Designing a minibinder against cytochrome b-c1 complex subunit 7

The target was cytochrome b-c1 complex subunit 7 from Tetranychidae: MRLFRTLLYKVTAEDTSKATLGRLMFKLNEYCKFGLYHDDVYPDEEHEAVTREAVRRLPSEIYHARNFRHIQAMQLDIQKEYLPENQWTSYEDDLKNGRYLQPYIKEVTAELKEREDWEKNHMK

The starting binder was: MSKEQKKLFKLLDKLTEYDAEGNPEKYSEVFEEFRKEIKKAYLKARKKHPEKYPESSPGMPKGYPNKGFSKFAKEFFDEYLEYIKNQ

The predicted pose of the binder on its target:
């Protein structure tokens, strides 16, 4: 029992901790209370060219929905209110739908990496 | 390991345990303590190294995450994951 429990603790503790930490990070951030997704707030369009290009590539429907969520969040912040709790972004919804910009960020980043690698190999 | 880091790791151990047990009341109590303690740790780290932890741009809505705090918390969680791997 003790040996089995020790081995199970190591595997179970790490896996449980990863799941707990993801949800904990979501709870430490308050963007869900404004109906926002992760990618509405974390990617830095103002300071990152990769992010600006990724946003430019967004399908029109996703782009306009993103704009609506930003406007709603600004209005709520001005009013010093949150959405009703039953309308907060859930962790599961954020995981499923909140990473909509990541495929485009990966695409732009990979294109920049390919250019850098070509320049490094051809400048010798 | 610092005394502050040890305290935070113990709180994370409790959060993991109560989450697995399905004890939301105890989880919530420990979460509020952890939130207060990690914020204190963040403010101290930012005071020492403000260049590492960018703040949100002025004029951002209150619901937007503090990018410096988010970076600090992620680094701290990565340290915790390494700690439990080595136990």
């Amino acid at each position: 029992m003790r040996l089995f429990r020790t081995l199970l603790y190591k595997v179970t503790a790490e896996d449980t901790s990863k799941a707990t930490l993801g949800r904990l990070m979501f709870k430490l951030n308050e963007y869900c209370k404004f109906g926002l997704y992760h990618d509405d707030v974390y990617p830095d369009e103002e300071h990152e060219a990769v992010t600006r290009e990724a946003v430019r590539r967004l399908p029109s429907e996703i782009y306009h929905a993103r704009n609506f969520r930003h406007i709603q969040a600004m209005q709520l912040d001005i009013q010093k209110e949150y959405l009703p709790e039953n309308q907060w972004t859930s962790y599961e919804d954020d995981l499923k739908n909140g990473r909509y910009l990541q495929p485009y960020i990966k695409e732009v980043t990979a294109e920049l990496k390919e250019r850098e690698d070509w320049e490094k190999n051809h400048m010798k | 390991m610092s005394k502050e880091q040890k305290k935070l790791f113990k709180l994370l151990d409790k959060l993991t345990e109560y989450d697995a047990e399905g004890n939301p009341e105890k989880y919530s109590e420990v979460f509020e303590e952890f939130r207060k303690e990690i914020k204190k740790a963040y403010l101290k780290a930012r005071k020492k190294h403000p260049e590492k932890y960018p703040e949100s741009s002025p004029g951002m809505p209150k619901g937007y995450p503090n990018k410096g705090f988010s970076k600090f918390a992620k680094e701290f969680f990565d340290e915790y994951l390494e700690y439990i791997k080595n136990q």

All structures and outcomes described here were computed with a model, so they are plausible predictions that no experiment has checked.

The first variant was L15S+S70N. Binder L15 had rested against target L24, and binder S70 had hydrogen-bonded to target Y42. The modelled interface deteriorated. The small serine only grazed the target, while the asparagine kept touching the tyrosine without the hydrogen bond. Either loss could have been responsible.

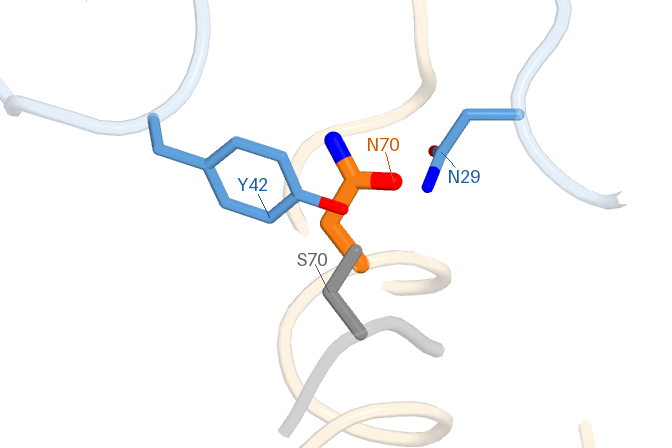
S70N is shown with target N29 and Y42, with the old side chain gray, the new one orange and target residues blue. In every panel, a dashed line is a polar contact in that particular model; the text goes by what most predictions agree on, which may be fewer bonds.

F34Y+L81I changed binder F34, which touched target L24, and binder L81, which touched target K18 and L21. Against the starting design, the modelled interface deteriorated. Both replacements kept those partners, so the local contacts offered no explanation, although binder K67 lost its salt bridge to target D44.

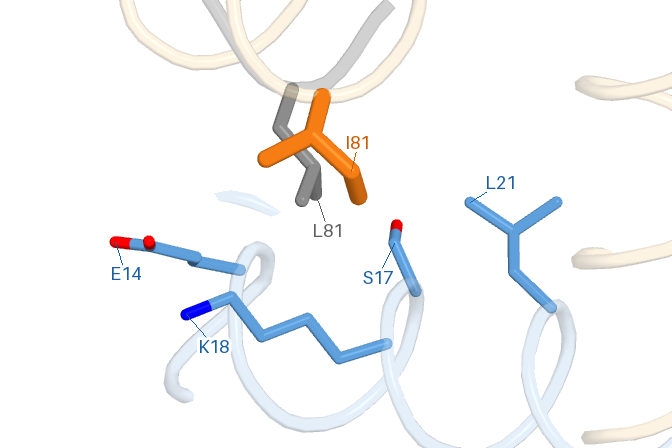
L81I is shown with target E14, S17, K18 and L21.

In F31L+F69D, both original phenylalanines had contacted target L28, with binder F31 also reaching target L24 and K27. The modelled interface deteriorated sharply, and the binder could not be placed reliably. Shrinking one hydrophobic side chain and charging another probably suited this leucine patch poorly.

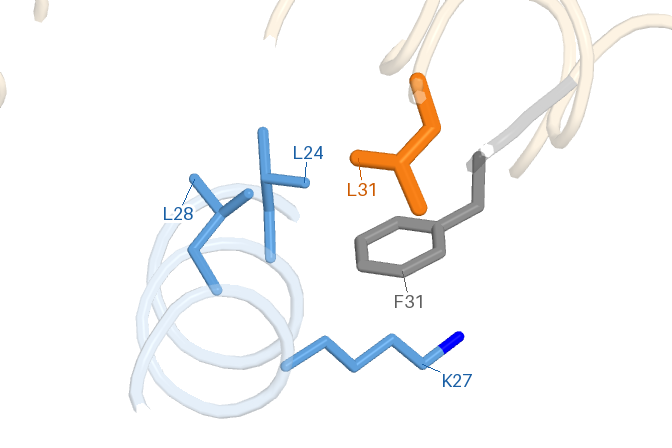
F31L is shown with target L24, K27 and L28.

Next came I38L+K74R. Binder I38 had just brushed target L28, and binder K74 had no consistent partner. The modelled interface was essentially unchanged, and the starting design remained the running best. The leucine still brushed the same residue and the arginine grazed target Y42, suggesting that these conservative, peripheral swaps mattered little.

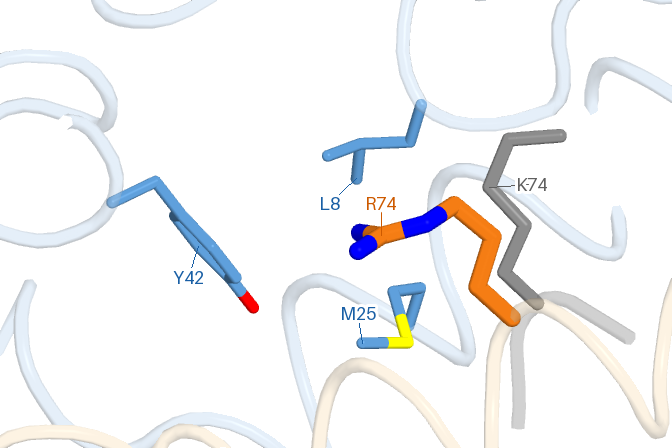
K74R is shown with target L8, M25 and Y42.

F34L+P61K replaced the binder phenylalanine beside target L24 and a loop proline lying against target M74 and D77. Here the modelled interface deteriorated. The leucine found no lasting contact. The lysine formed a backbone hydrogen bond to target D77, but neighbouring binder K62 lost its own. Reduced packing at both sites may have been the cost.

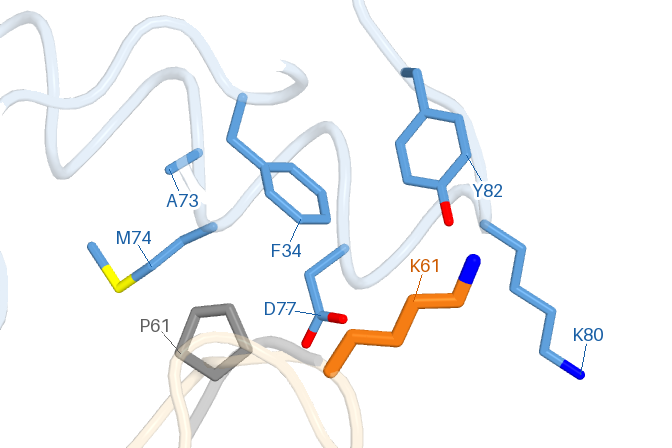
P61K is shown with target M74, D77 and nearby residues.

R35E+F77W altered binder R35, which leaned on target L28, and binder F77, which sat among target L21, L24 and M25. A large deterioration of the modelled interface followed, leaving no trustworthy pose. The bulkier ring may not have fitted, though the charge reversal could also have contributed.

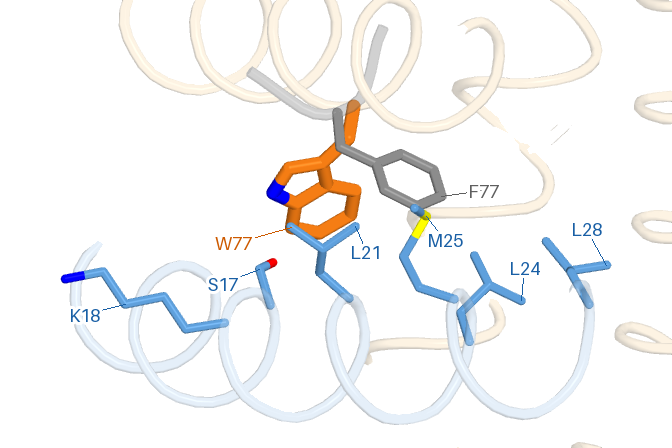
F77W is shown with target L21, L24, M25 and their neighbours.

F34Y+K67N revisited the binder ring beside target L24 and replaced the lysine paired with target D44. The modelled interface deteriorated severely, with no dependable placement. Asparagine cannot form a salt bridge, but that was probably only part of the reason, since the earlier F34Y variant had lost the same bridge and kept a pose.

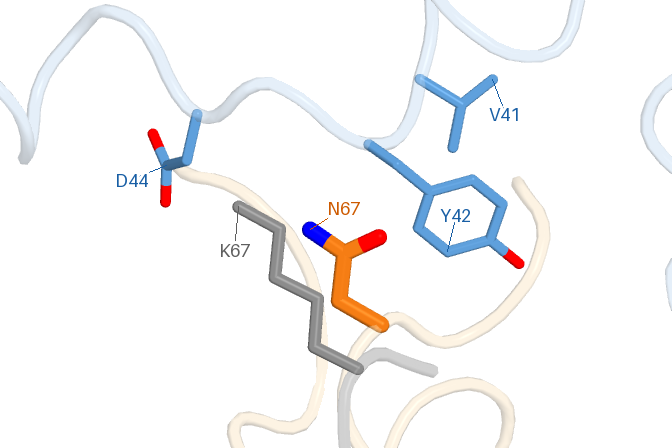
K67N is shown with target V41, Y42 and D44.

K62R+G63P changed adjacent loop residues. Binder K62 had made a backbone hydrogen bond to target D77 while lying near the like charge of target K80, and binder G63 had skimmed target E30, Y31 and F34. The modelled interface improved greatly, and both mutations were carried forward in the new running best.

Binder R62 kept the backbone bond, added a salt bridge to target D77 and hydrogen-bonded to the backbone of target L76 and E81. It also lay against target F34, D77 and K80, while binder P63 settled onto target F34, L36 and D77. Arginine's broad tip can donate hydrogen bonds in several directions, and proline likely stiffened the loop while adding nonpolar surface. Neither mutation was tested alone.

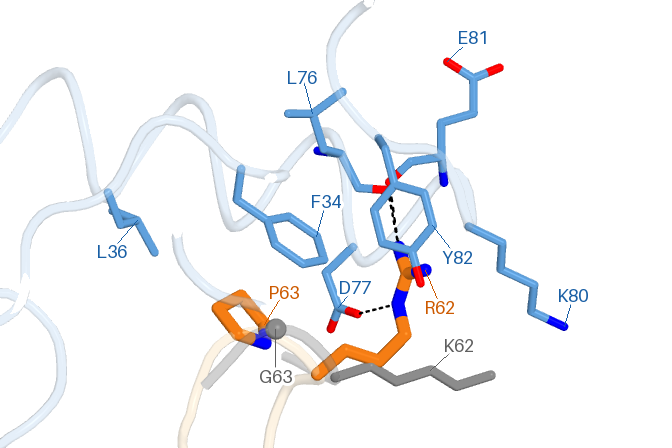
K62R+G63P is shown with target F34, L36, L76, D77, K80, E81 and Y82.

On that background came D19Y+Y64L. Binder D19 had formed a hydrogen bond with target T20 and a salt bridge with target R23, while binder Y64 had touched target V41. The modelled interface deteriorated markedly. The new tyrosine merely rested on target R23, and the leucine held no stable contact. Binder R62 also lost part of its hold, so both polar and packing losses probably counted.

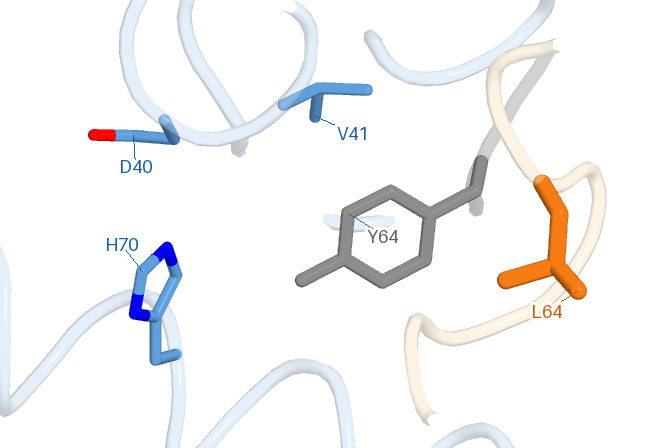
Y64L is shown with target D40, V41 and H70.

F34H+I84F changed the binder ring next to target L24 and an isoleucine lightly touching target A13, E14 and S17. The result was a steep deterioration of the modelled interface. With no reliable pose, a polar histidine beside leucine or crowding by the new phenylalanine could only be guessed at as causes.

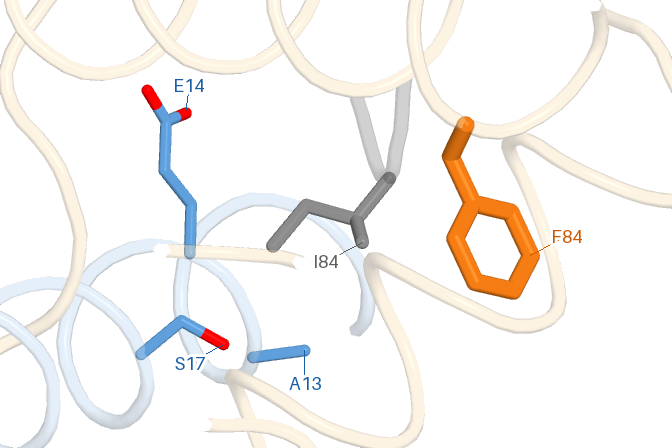
I84F, laid onto the earlier design's pose, is shown with target A13, E14 and S17.

In F77Y+Q87L, binder F77 had contacted target L21, L24 and M25, and binder Q87 had grazed target K10. The modelled interface deteriorated greatly, and the binder's position became uncertain. A hydroxyl group may have been unwelcome among nonpolar side chains, although its effect was not isolated.

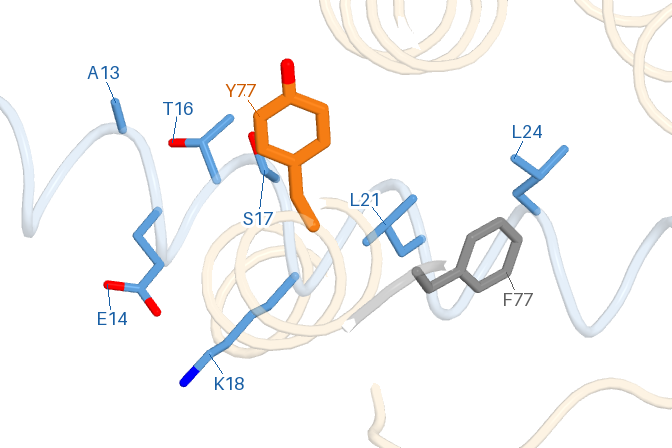
F77Y, laid onto the earlier design's pose, is shown with target residues including S17, L21 and L24.

R35Y+K85A replaced the binder arginine against target L28 and a lysine faintly touching target K10 and E14. The modelled interface deteriorated. Yet the tyrosine kept the leucine contact and gained a hydrogen bond to target E30, and the alanine still brushed target K10. Binder L12 lost contact with target L21, but the contacts gave no clear explanation.

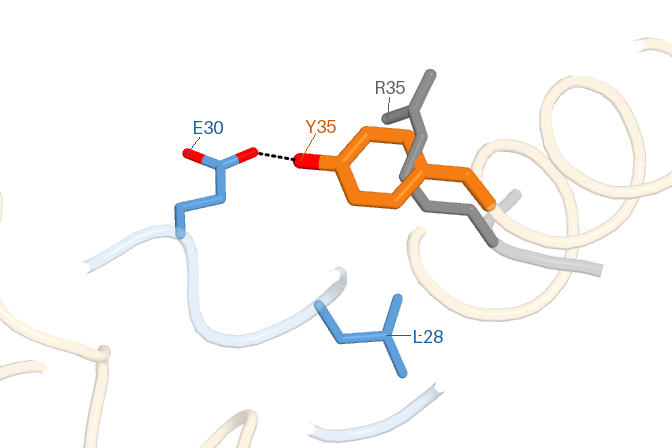
R35Y is shown with target L28 and E30.

A73W+I84L changed binder A73, which sat against target M25, and binder I84, at the fringe of target A13, E14 and S17. With this pair the modelled interface deteriorated heavily, and no credible pose emerged. Tryptophan plausibly needed far more room than the alanine site offered, though the leucine could not be cleared of blame.

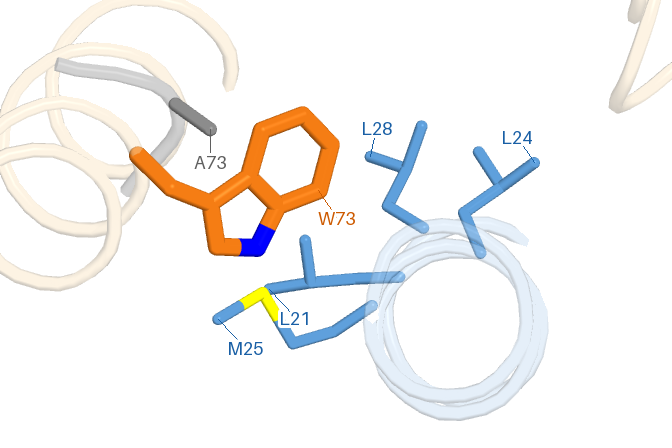
A73W is shown with target L21, L24, M25 and L28.

Y64L+P65M returned to the binder loop, where the tyrosine had touched target V41 and the proline target N29, V41 and Y42. The modelled interface deteriorated. This time the leucine reached target L36 and V41, but the methionine found no steady partner and binder R62 lost some contacts. Removing the proline may have loosened the loop.

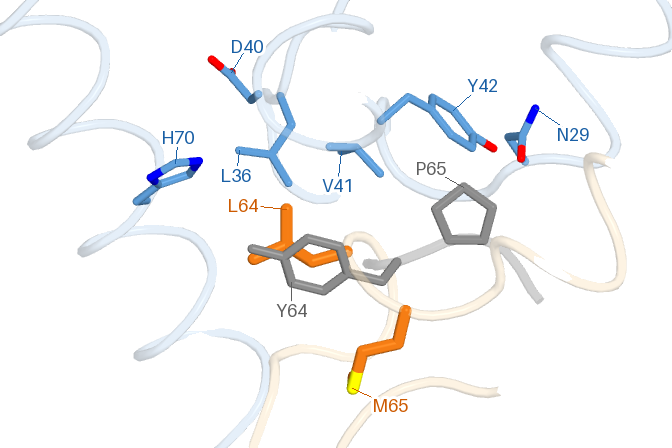
Y64L+P65M is shown with target residues including N29, L36, V41 and Y42.

In Y27F+L81T, binder Y27 had lain against target K27, and binder L81 against target S17, K18 and L21. The modelled interface improved, and this variant became the running best. The phenylalanine contacted target L24 as well as K27, whereas the threonine only skimmed the surface. Dropping the ring's hydroxyl perhaps favoured nonpolar packing, but the gain belonged to the pair.

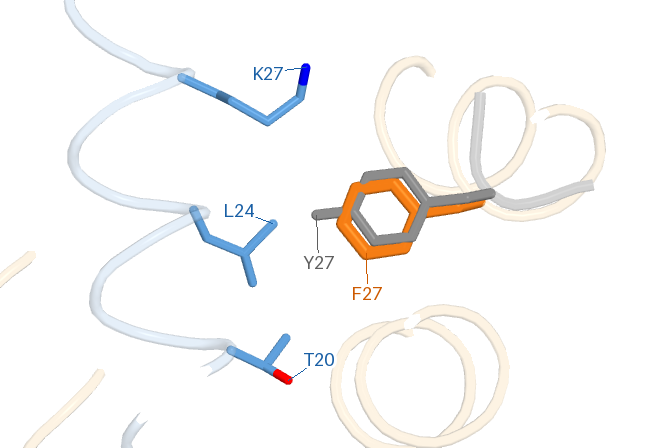
Y27F is shown with target T20, L24 and K27.

T16Y+F77L altered binder T16, which touched target T16 and S17, and binder F77, still among target L21, L24 and M25. The modelled interface deteriorated sharply. The tyrosine hydrogen-bonded to the backbone of target S17 and reached target T20 and L21, but binder L77 and F27 both lost target L24. Thinner coverage of that leucine may have outweighed the new contacts.

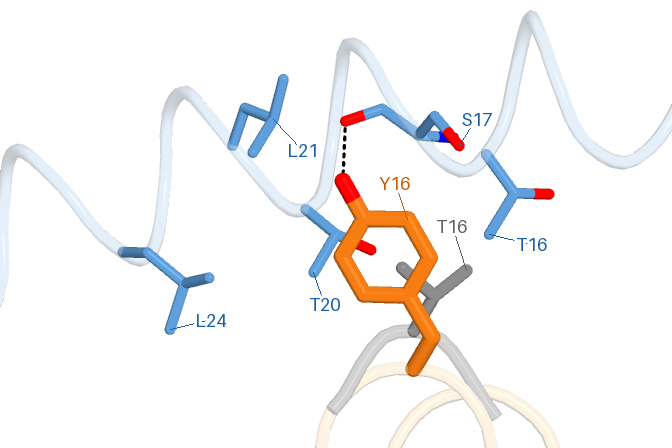
T16Y is shown with target T16, S17, T20, L21 and L24.

The best design overall carried Y27F+K62R+G63P+L81T, and its confidently modelled interface was greatly improved over the start: MSKEQKKLFKLLDKLTEYDAEGNPEKFSEVFEEFRKEIKKAYLKARKKHPEKYPESSPGMPRPYPNKGFSKFAKEFFDEYTEYIKNQ

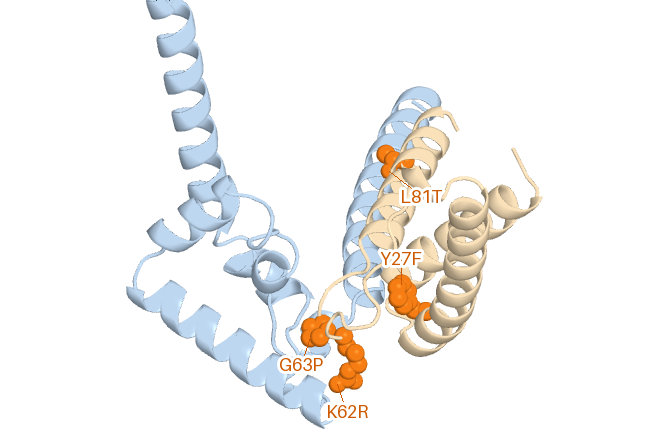
The whole final complex is shown with the target pale blue, the binder pale orange and the side chains that differ from the start as orange spheres.

So what did this target want? The predictions favoured nonpolar cover over target L21, L24, M25 and L28, supplied by binder L15, the rings of F27, F31, F69, F77 and Y80, and a small A73. In the binder loop, they favoured arginine at 62 with proline at 63, combining polar bonds around target D77 with packing on target F34 and L36. Binder P61, Y64 and P65 extended that packing. The favoured polar pairings also included binder D19 with target T20 and R23, binder K67 with target D44, and binder S70 with target Y42.

The predictions argued against replacing binder F77 or F34, enlarging binder A73, putting polar or charged groups into the hydrophobic patch, and giving up loop prolines or salt bridges. Because every variant carried paired mutations, each of those warnings remained an inference.